# Substitutions in a nanobody against a flavodoxin family protein

The target was a flavodoxin family protein from Phoenicibacter congonensis, and the binder was a nanobody of 123 residues.

Target sequence: MSLISIICGSPREEGRCQCFASGVFEEKIAMNPDSEVALVSIADMDICGCDGCDGCKDDFECVIDDDMPDIMEYFRESDELIIVSPIYMAGVPSQFKAVLDRLQPLFWEDVRHGEMKPAEVHLFGEGKDPYGSDGAVLSIKSALHVAGYEVKNVELHIN

Starting binder: QVQLQESGGGLVQAGSSLRLACAATGSQDSVTFVGWYRQAPGKQRGMVAIITSNGIKWYADSVKGRFTISRDNAKNTVYLQMNSLKPEDTATYYCHAAEIDRDDGLYTTDFYWGQGTQVTVSS

Predicted starting complex, target first:
């Protein structure tokens, strides 16, 4: 049984990202009746940033006791990943960047040299950032590559 | 646990109508979607029509304008009205329900299938 996961990296409990992520969640359920579908919204989660301690190097488990281990399961187990994020200061929100940084155990596990799984990315912005979306895209692509995902599509949603 | 029972299938001639019913029993507090899917021999199971808990409806392109999904909340029953039936509509029709579980910011699905009802459309 395959697993499709939508990760919403917005720190806001409501808004364009949450609405879009919920719509994708419903669509994936409808179109994939034999797949498990999960929506992970980080807005209310307690996720600390990576502190660079290398505590995950030998056993591939982070030592920080918060909500990130629950999210990690979806990065490890999904067959398809959908990222939904706002653009904050040409990047992703700091709360979502913490999630991306906390994928470090997968780097030590060398997941990137295995089979790559598909991902798609949806970014939401106002269209006035002079550096656009490139920083957000690069940050997401780099982290997802470490986690074993190849980004097949990036859609930019501008007001 | 949700249990689904389909009815209304049969053998009909092309151009005829049928009405399928899917009766749901058990806990329904978390059921978000009820839908109809079909599988012809040698084919993958495909979506036919879905109705959400808030009344939004989706249809496969091949059935738009001919099929109508509806819900009777008093009877906990979802109907598929199938008009202008074609031989290509021949399949086993399955009722499907998706139950959504929420734990903080984590939403996951459980789903249930009926046993299926055969629809055969002769030319």
């Amino acid at each position: 049984m395959s697993l499709i996961s939508i990760i919403c990296g917005s720190p806001r409990e409501e808004g364009r990202c949450q609405c879009f992520a919920s719509g994708v969640f419903e669509e994936k359920i409808a179109m994939n009746p034999d797949s498990e579908v999960a929506l992970v919204s980080i807005a209310d989660m307690d996720i600390c940033g990576c502190d660079g301690c290398d505590g995950c190097k030998d056993d591939f488990e982070c030592v920080i006791d918060d909500d990130m281990p629950d999210i990690m399961e979806y990065f490890r187990e999904s067959d398809e990943l959908i990222i939904v994020s706002p653009i904050y200061m040409a990047g992703v929100p700091s709360q979502f960047k913490a999630v991306l940084d906390r994928l470090q155990p997968l780097f030590w596990e060398d997941v990137r040299h295995g089979e790559m799984k598909p991902a798609e990315v949806h970014l939401f912005g106002e269209g006035k950032d002079p550096y656009g979306s490139d920083g957000a895209v690069l940050s997401i692509k780099s982290a997802l590559h470490v986690a074993g995902y190849e980004v097949k599509n990036v859609e930019l949603h501008i007001n | 646990q949700v249990q689904l029972q389909e009815s209304g299938g049969g053998l009909v001639q092309a151009g005829s109508s049928l009405r399928l019913a899917c009766a749901a029993t058990g806990s329904q507090d978390s059921v978000t979607f009820v839908g109809w899917y079909r599988q012809a021999p040698g084919k993958q199971r495909g979506m036919v029509a879905i109705i959400t808990s808030n009344g939004i409806k989706w249809y496969a392109d091949s059935v738009k304008g001919r099929f109508t999904i509806s819900r009777d909340n008093a009877k906990n029953t979802v109907y598929l009205q199938m008009n202008s039936l074609k031989p290509e509509d021949t399949a086993t029709y399955y009722c499907h329900a998706a139950e959504i579980d929420r734990d903080d910011g984590l939403y996951t699905t459980d789903f249930y299938w009926g046993q299926g009802t055969q629809v055969t459309v002769s030319s």

The site on the target ran from a helix carrying Phe25, Glu26, Ile29 and Ala30, through a loop at Pro33 and Asp34, into a strand from Ser35 to Ser41, with Tyr74 on another helix. The binder's CDR3 loop lay along that strand.

All structures and binding effects here came from computation, and none was measured. Each trial changed binder residues in the baseline, the best design up to that point. Numbering is sequential along each chain, not by an antibody scheme.

## Trial 1: tryptophan in place of Ile100, glutamate in place of Thr109

With these substitutions in place, the binder was predicted to bind far worse, and no reliable complex emerged. Both original residues had rested against target Phe25 and Ile29, and Thr109 had also hydrogen-bonded to the backbone of target Val37. A large ring or a charge may have been hard to accommodate on this hydrophobic patch.

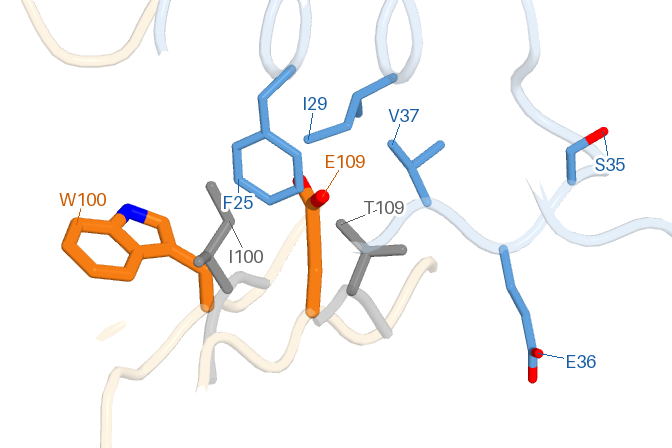
Trp100 and Glu109 laid onto the earlier pose near target Phe25, Ile29 and Val37, with old side chains gray, new ones orange and target residues blue. Only one of the repeated predictions is pictured each time, with dashes for its possible hydrogen bonds; the discussion ignores those that don't recur across predictions.

## Trial 2: proline in place of Asp104

This substitution was a predicted improvement and entered the baseline. Neither residue held a steady contact with the target, so contacts did not explain the gain. Proline restricts the backbone and may have steadied CDR3 just before it met the target strand.

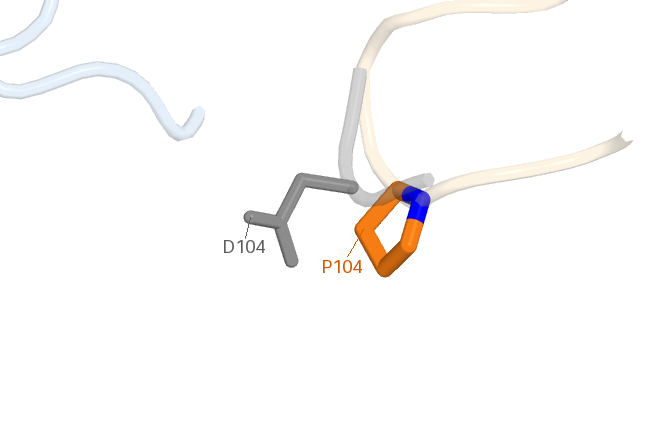
Proline in place of Asp104, with no target residue close enough to draw.

## Trial 3: glutamate in place of Asp110, tyrosine in place of Phe111

For this pair, predicted binding got worse. Glu110 avoided the like-charge approach that Asp110 had made to target Glu36. Tyr111 touched target Pro33 and hydrogen-bonded to the Ser35 backbone, but gave up phenylalanine's contacts with Met1, Asp34 and Glu36. Binder Trp113 also lost its hydrogen bond to target Asp34, and the losses apparently outweighed the gains.

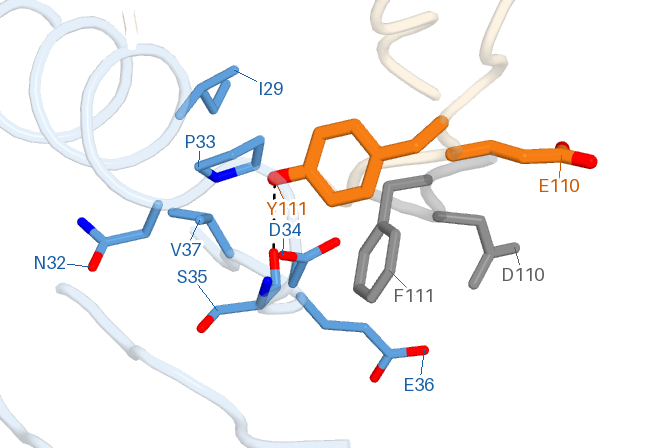
Glu110 and Tyr111 near target Pro33, Asp34, Ser35 and Glu36.

## Trial 4: valine in place of Leu106, isoleucine in place of Thr108

Introducing these substitutions lowered predicted binding sharply. Locally they looked harmless: Val106 kept target Tyr74 and added Val40, while Ile108 settled against target Ala38. However, binder Ile100 lost target Ile29, and binder Thr109 lost its packing against target Val37, suggesting that the loop sat less well overall.

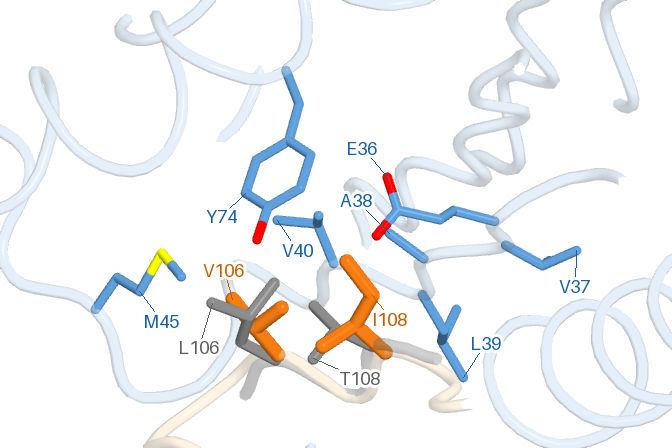
Val106 and Ile108 near target Ala38, Val40 and Tyr74.

## Trial 5: serine in place of Leu106, phenylalanine in place of Tyr107

Carrying this pair, the binder was expected to bind far worse, and its position on the target became uncertain. Leu106 had touched target Tyr74, and Tyr107 had covered target Phe25 and Leu39. Phenylalanine keeps the ring, so small, polar serine seemed the likelier cause, though the two were not separated.

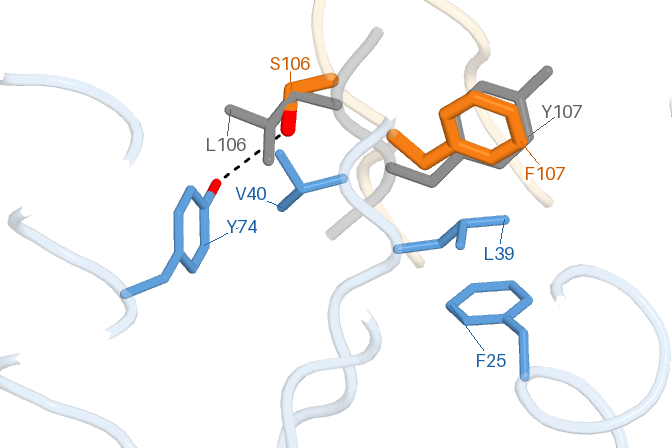
Ser106 and Phe107 with target Phe25, Leu39, Val40 and Tyr74.

## Trial 6: isoleucine in place of Gly105

This single substitution was a large predicted regression, leaving no trustworthy binding arrangement. Gly105 had formed a backbone hydrogen bond with target Ser41. A bulky side chain branching next to the backbone may have crowded that pairing or disfavored the loop's shape.

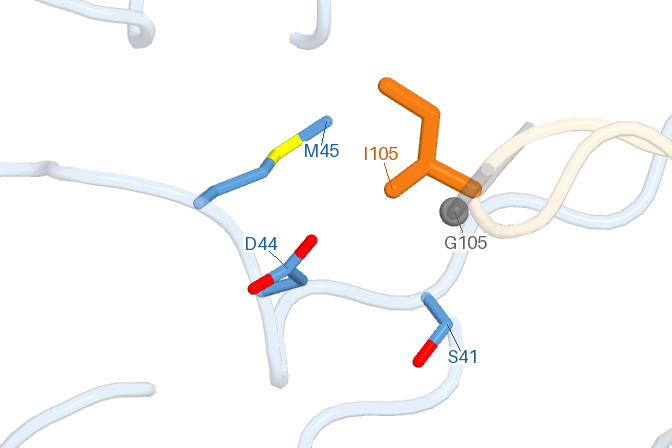
Ile105 near target Ser41, Asp44 and Met45.

## Trial 7: tyrosine in place of Phe33, isoleucine in place of Tyr107

Here predicted binding got better, and both substitutions were carried forward. In CDR1, Tyr33 stayed against target Ile29 and gained a hydrogen bond to Glu26, whose carboxylate suits a hydroxyl donor. Ile107 preserved the contacts with target Phe25 and Leu39, including the backbone bond to Leu39, so a ring was not required there. Neither substitution could be credited alone.

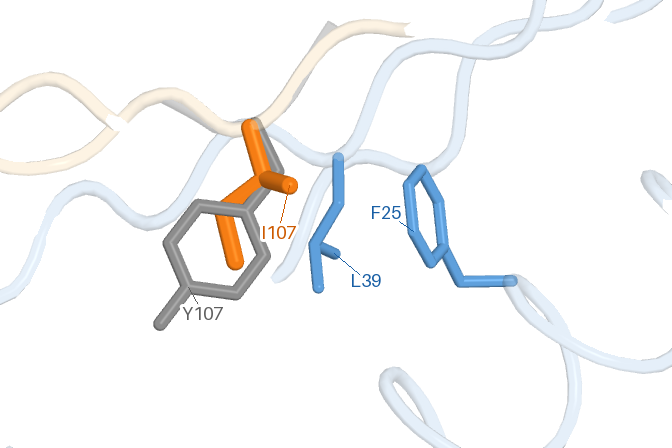
Isoleucine in place of Tyr107, beside target Phe25 and Leu39.

## Trial 8: valine in place of Ala98, threonine in place of Asp110

Introducing this pair raised predicted binding, and both joined the baseline. Val98 made firm contact with target Ile29, which alanine had only grazed. Neutral Thr110 had no steady contact but removed a negative charge beside target Glu36. Binder Thr108 also gained target Tyr74, and binder Phe111 gained target Glu36. Better packing, less repulsion or both could have been responsible.

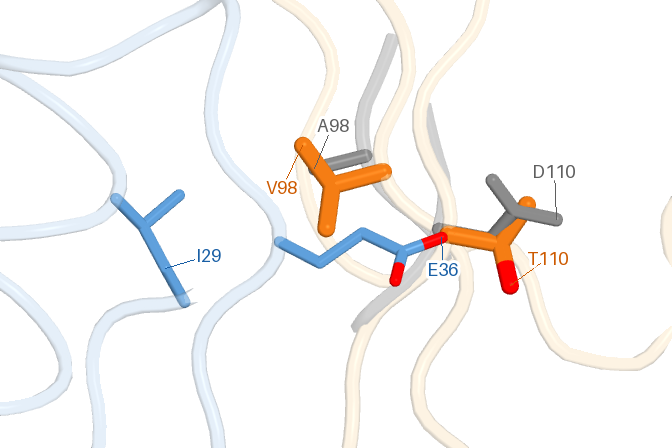
Val98 and Thr110 with target Ile29 and Glu36.

## Trial 9: isoleucine in place of Val31, isoleucine in place of Leu106

With these in place, the binder was predicted to bind about the same, so the baseline stood. Binder position 31 had no steady target contact either way. Ile106 kept target Tyr74 and also reached Val40, Met45 and Asp70, yet the broader contact brought no evident benefit.

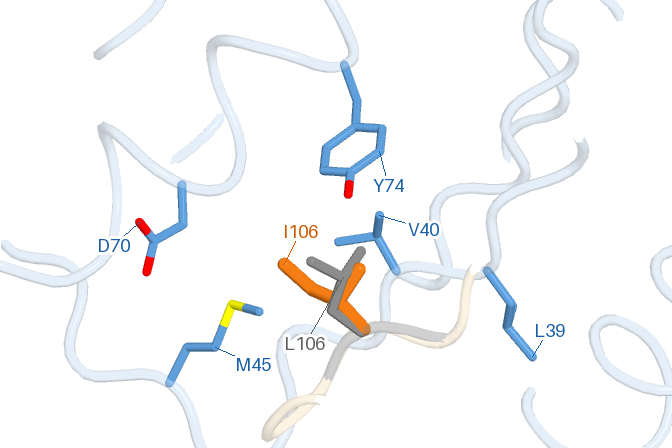
Ile106 among target Val40, Met45, Asp70 and Tyr74.

## Trial 10: arginine in place of Trp58, asparagine in place of Phe111

This pair was a predicted regression from the baseline. CDR2 position 58 only brushed the target with either residue. Asn111 hydrogen-bonded to the backbone of target Pro33 and Ser35 but lost the ring's broad packing. Binder Arg45 gained a salt bridge to target Asp34, while binder Trp113 lost Asp34 and binder Tyr33 lost its bond to target Glu26. The new polar contacts seemingly did not compensate.

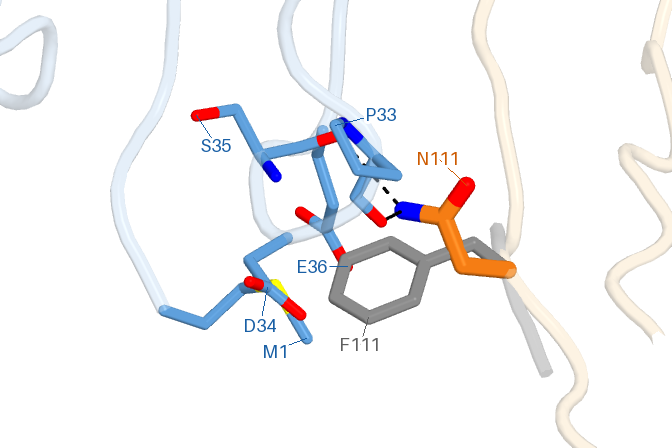
Asn111 near target Met1, Pro33, Asp34, Ser35 and Glu36.

## Trial 11: tyrosine in place of Val98, tryptophan in place of Phe111

With these larger rings, predicted binding got far worse. Tyr98 kept target Ile29, reached Pro33 and hydrogen-bonded to the backbone of Ile29 and Asn32. Trp111 kept target Met1 and Asp34 but lost Ser35 and Glu36, and binder Thr108 lost target Tyr74. The added bulk may have nudged CDR3 out of its fit along the strand.

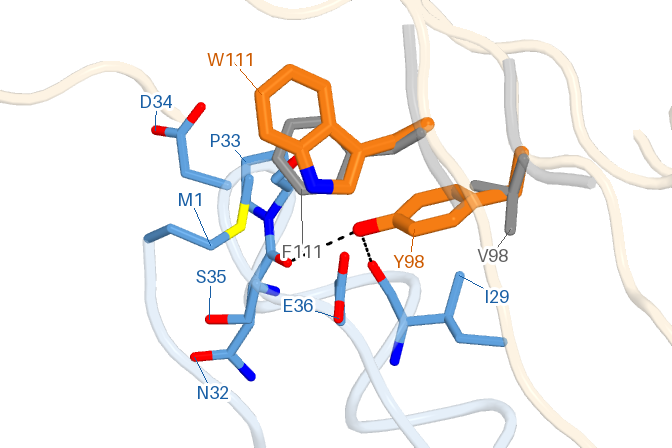
Tyr98 and Trp111 near target Met1, Ile29 and Asn32 through Glu36.

## Trial 12: valine in place of Ile107, alanine in place of Thr109

Introducing these smaller residues lowered predicted binding greatly. Val107 retained isoleucine's contacts. Ala109 kept target Ile29 and the backbone pairing with Val37, but lost the packing against Phe25 and Val37 and the hydroxyl's bond to the Val37 backbone. Binder Thr108 again lost target Tyr74. The contacts pointed toward position 109, without isolating it.

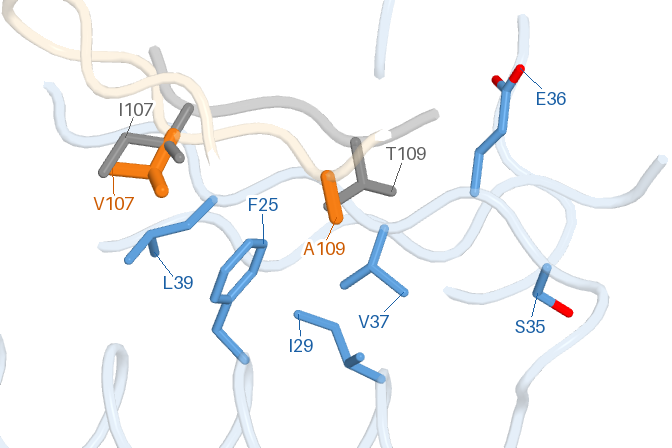
Val107 and Ala109 near target Phe25, Ile29, Val37 and Leu39.

## Trial 13: threonine in place of Gly105, tyrosine in place of Phe111

With this pair in place, the binder was expected to bind far worse and could not be placed reliably. Threonine branches as isoleucine does and may likewise have disturbed the pairing with target Ser41. Tyr111 had also appeared in a weaker design, so either could have contributed.

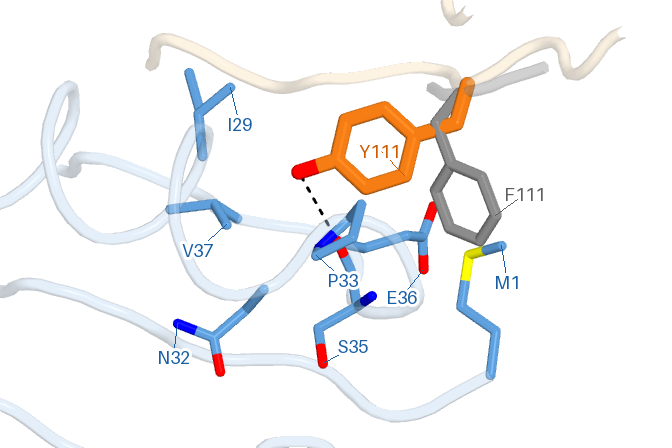
Tyr111 near target Met1, Pro33, Ser35 and Glu36.

## Trial 14: glutamine in place of His96, glutamate in place of Gly105

These substitutions were a large predicted regression, with no dependable complex to inspect. His96 had rested against target Pro33 and hydrogen-bonded to its backbone, while Gly105 had paired with target Ser41. Contacts at opposite ends of the site were thus put at risk together.

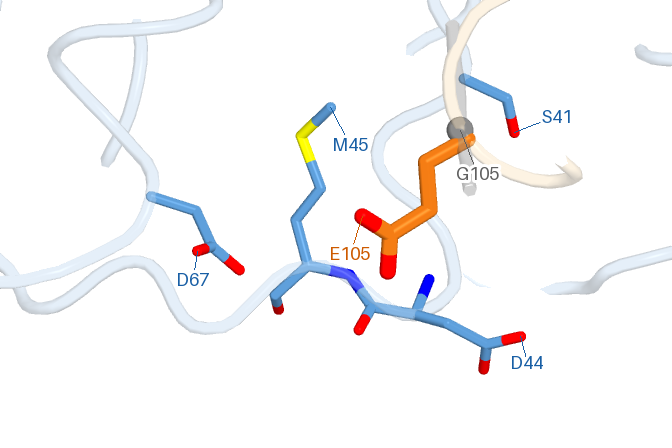
Glu105 near target Ser41, Asp44, Met45 and Asp67.

## Trial 15: aspartate in place of Gly105, asparagine in place of Ile107

For this combination, predicted binding got far worse, and no arrangement was convincing. Asparagine put a polar amide where isoleucine had covered target Phe25 and Leu39, probably a poor match. Aspartate added a charge where glycine had paired with target Ser41, but this trial could not apportion the loss.

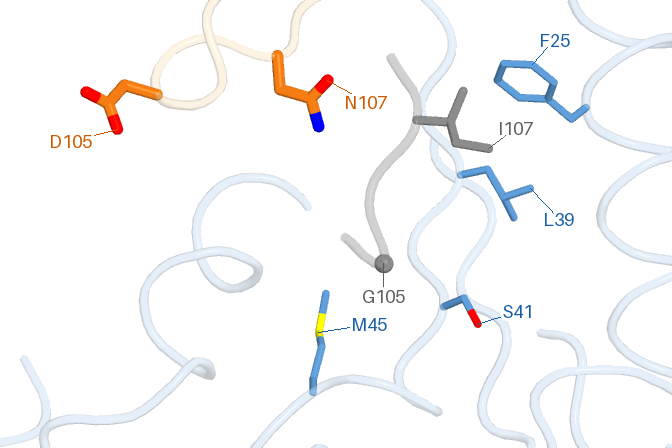
Asp105 and Asn107 laid onto the earlier pose, near target Phe25, Leu39, Ser41 and Met45.

## Trial 16: aspartate in place of Gly105, isoleucine in place of Leu106

Introducing this pair left predicted binding about the same, and the baseline was kept. Asp105 preserved the backbone bond to target Ser41 and touched Met45, though it sat near the like charge of Asp44. Ile106 contacted target Val40, Met45 and Tyr74. Glycine was therefore replaceable in this setting, making Asn107 the likelier problem in the previous trial.

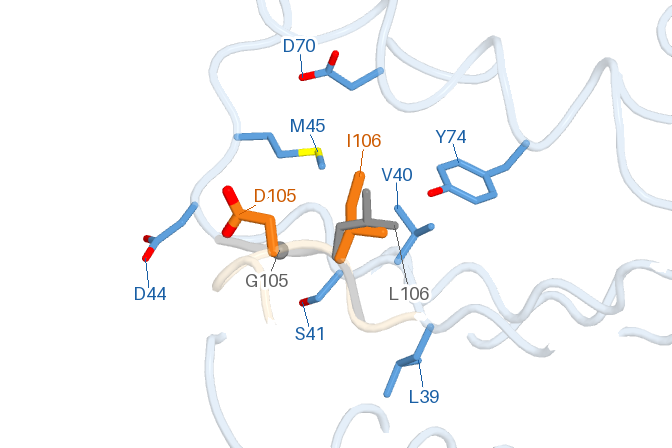
Asp105 and Ile106 near target Val40, Ser41, Asp44, Met45 and Tyr74.

## Trial 17: tyrosine in place of His96

With this substitution alone, the binder was predicted to bind far worse. Tyrosine only grazed target Pro33 and lost histidine's bond to its backbone. Binder Tyr37 also lost target Ala30 and Pro33, and binder Tyr33 lost its bond to target Glu26. The longer side chain apparently unsettled the surrounding interface.

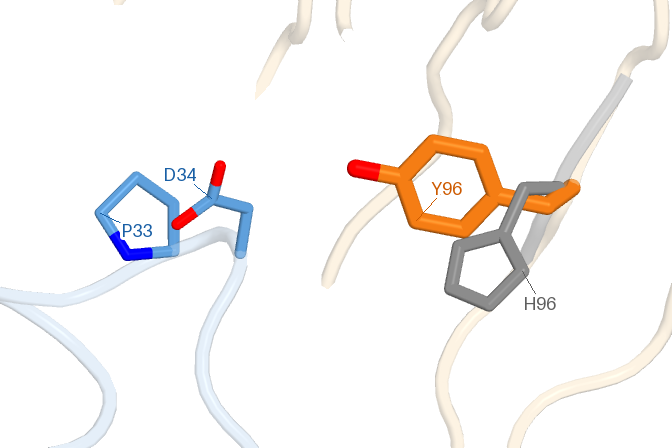
Tyr96 near target Pro33 and Asp34, with the old binder laid onto the new pose.

## Trial 18: asparagine in place of Tyr33

This substitution was a predicted regression. Tyrosine had lain against target Glu26 and Ile29 and hydrogen-bonded to Glu26, whereas asparagine scarcely reached either. Although it can donate hydrogen bonds, it was probably too short here.

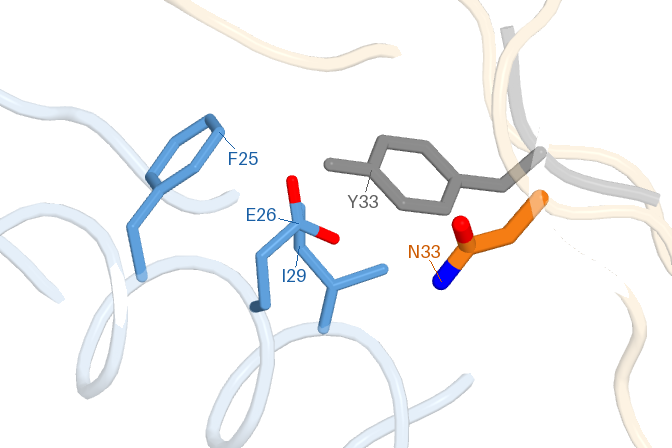
Asn33 near target Phe25, Glu26 and Ile29.

## The final design

The best design was the baseline from trial 8, carrying Tyr33, Val98, Pro104, Ile107 and Thr110. It was predicted to bind far better than the start, with a confidently modelled interface.

Final binder: QVQLQESGGGLVQAGSSLRLACAATGSQDSVTYVGWYRQAPGKQRGMVAIITSNGIKWYADSVKGRFTISRDNAKNTVYLQMNSLKPEDTATYYCHAVEIDRDPGLITTTFYWGQGTQVTVSS

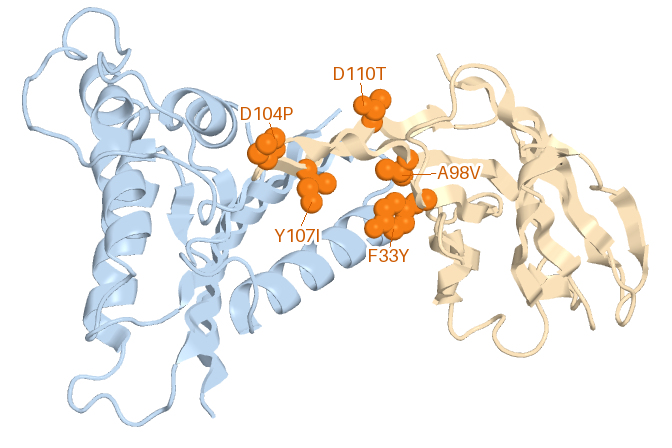
The whole final complex, with the target pale blue, the binder pale orange and side chains that differ from the start as orange spheres.

## What the predictions favored

The predictions favored a CDR3 that paired with the target strand, through the backbones of binder positions 105, 107 and 109 to target Ser41, Leu39 and Val37. The target's hydrophobic patch of Phe25, Ile29 and Leu39 suited medium-sized aliphatic residues at binder positions 98, 100 and 107. Threonine suited position 109, where it both packed and hydrogen-bonded, and leucine or isoleucine suited position 106, beside target Tyr74.

Around this core, the favored binder residues were Tyr33 to reach target Glu26, His96 against target Pro33, Phe111 across target Asp34 to Glu36, neutral Thr110 near that glutamate, and Pro104 just outside the interface. Glycine was the safest choice at position 105.

The clearest things to avoid, each tested alone, were isoleucine at binder position 105, tyrosine at 96 and asparagine at 33. Paired substitutions argued less firmly against large rings at 98 or 100, small or polar residues at 106, a polar amide at 107, and replacing Thr109 or Phe111. Extra local contacts did not improve predicted binding when established ones were lost.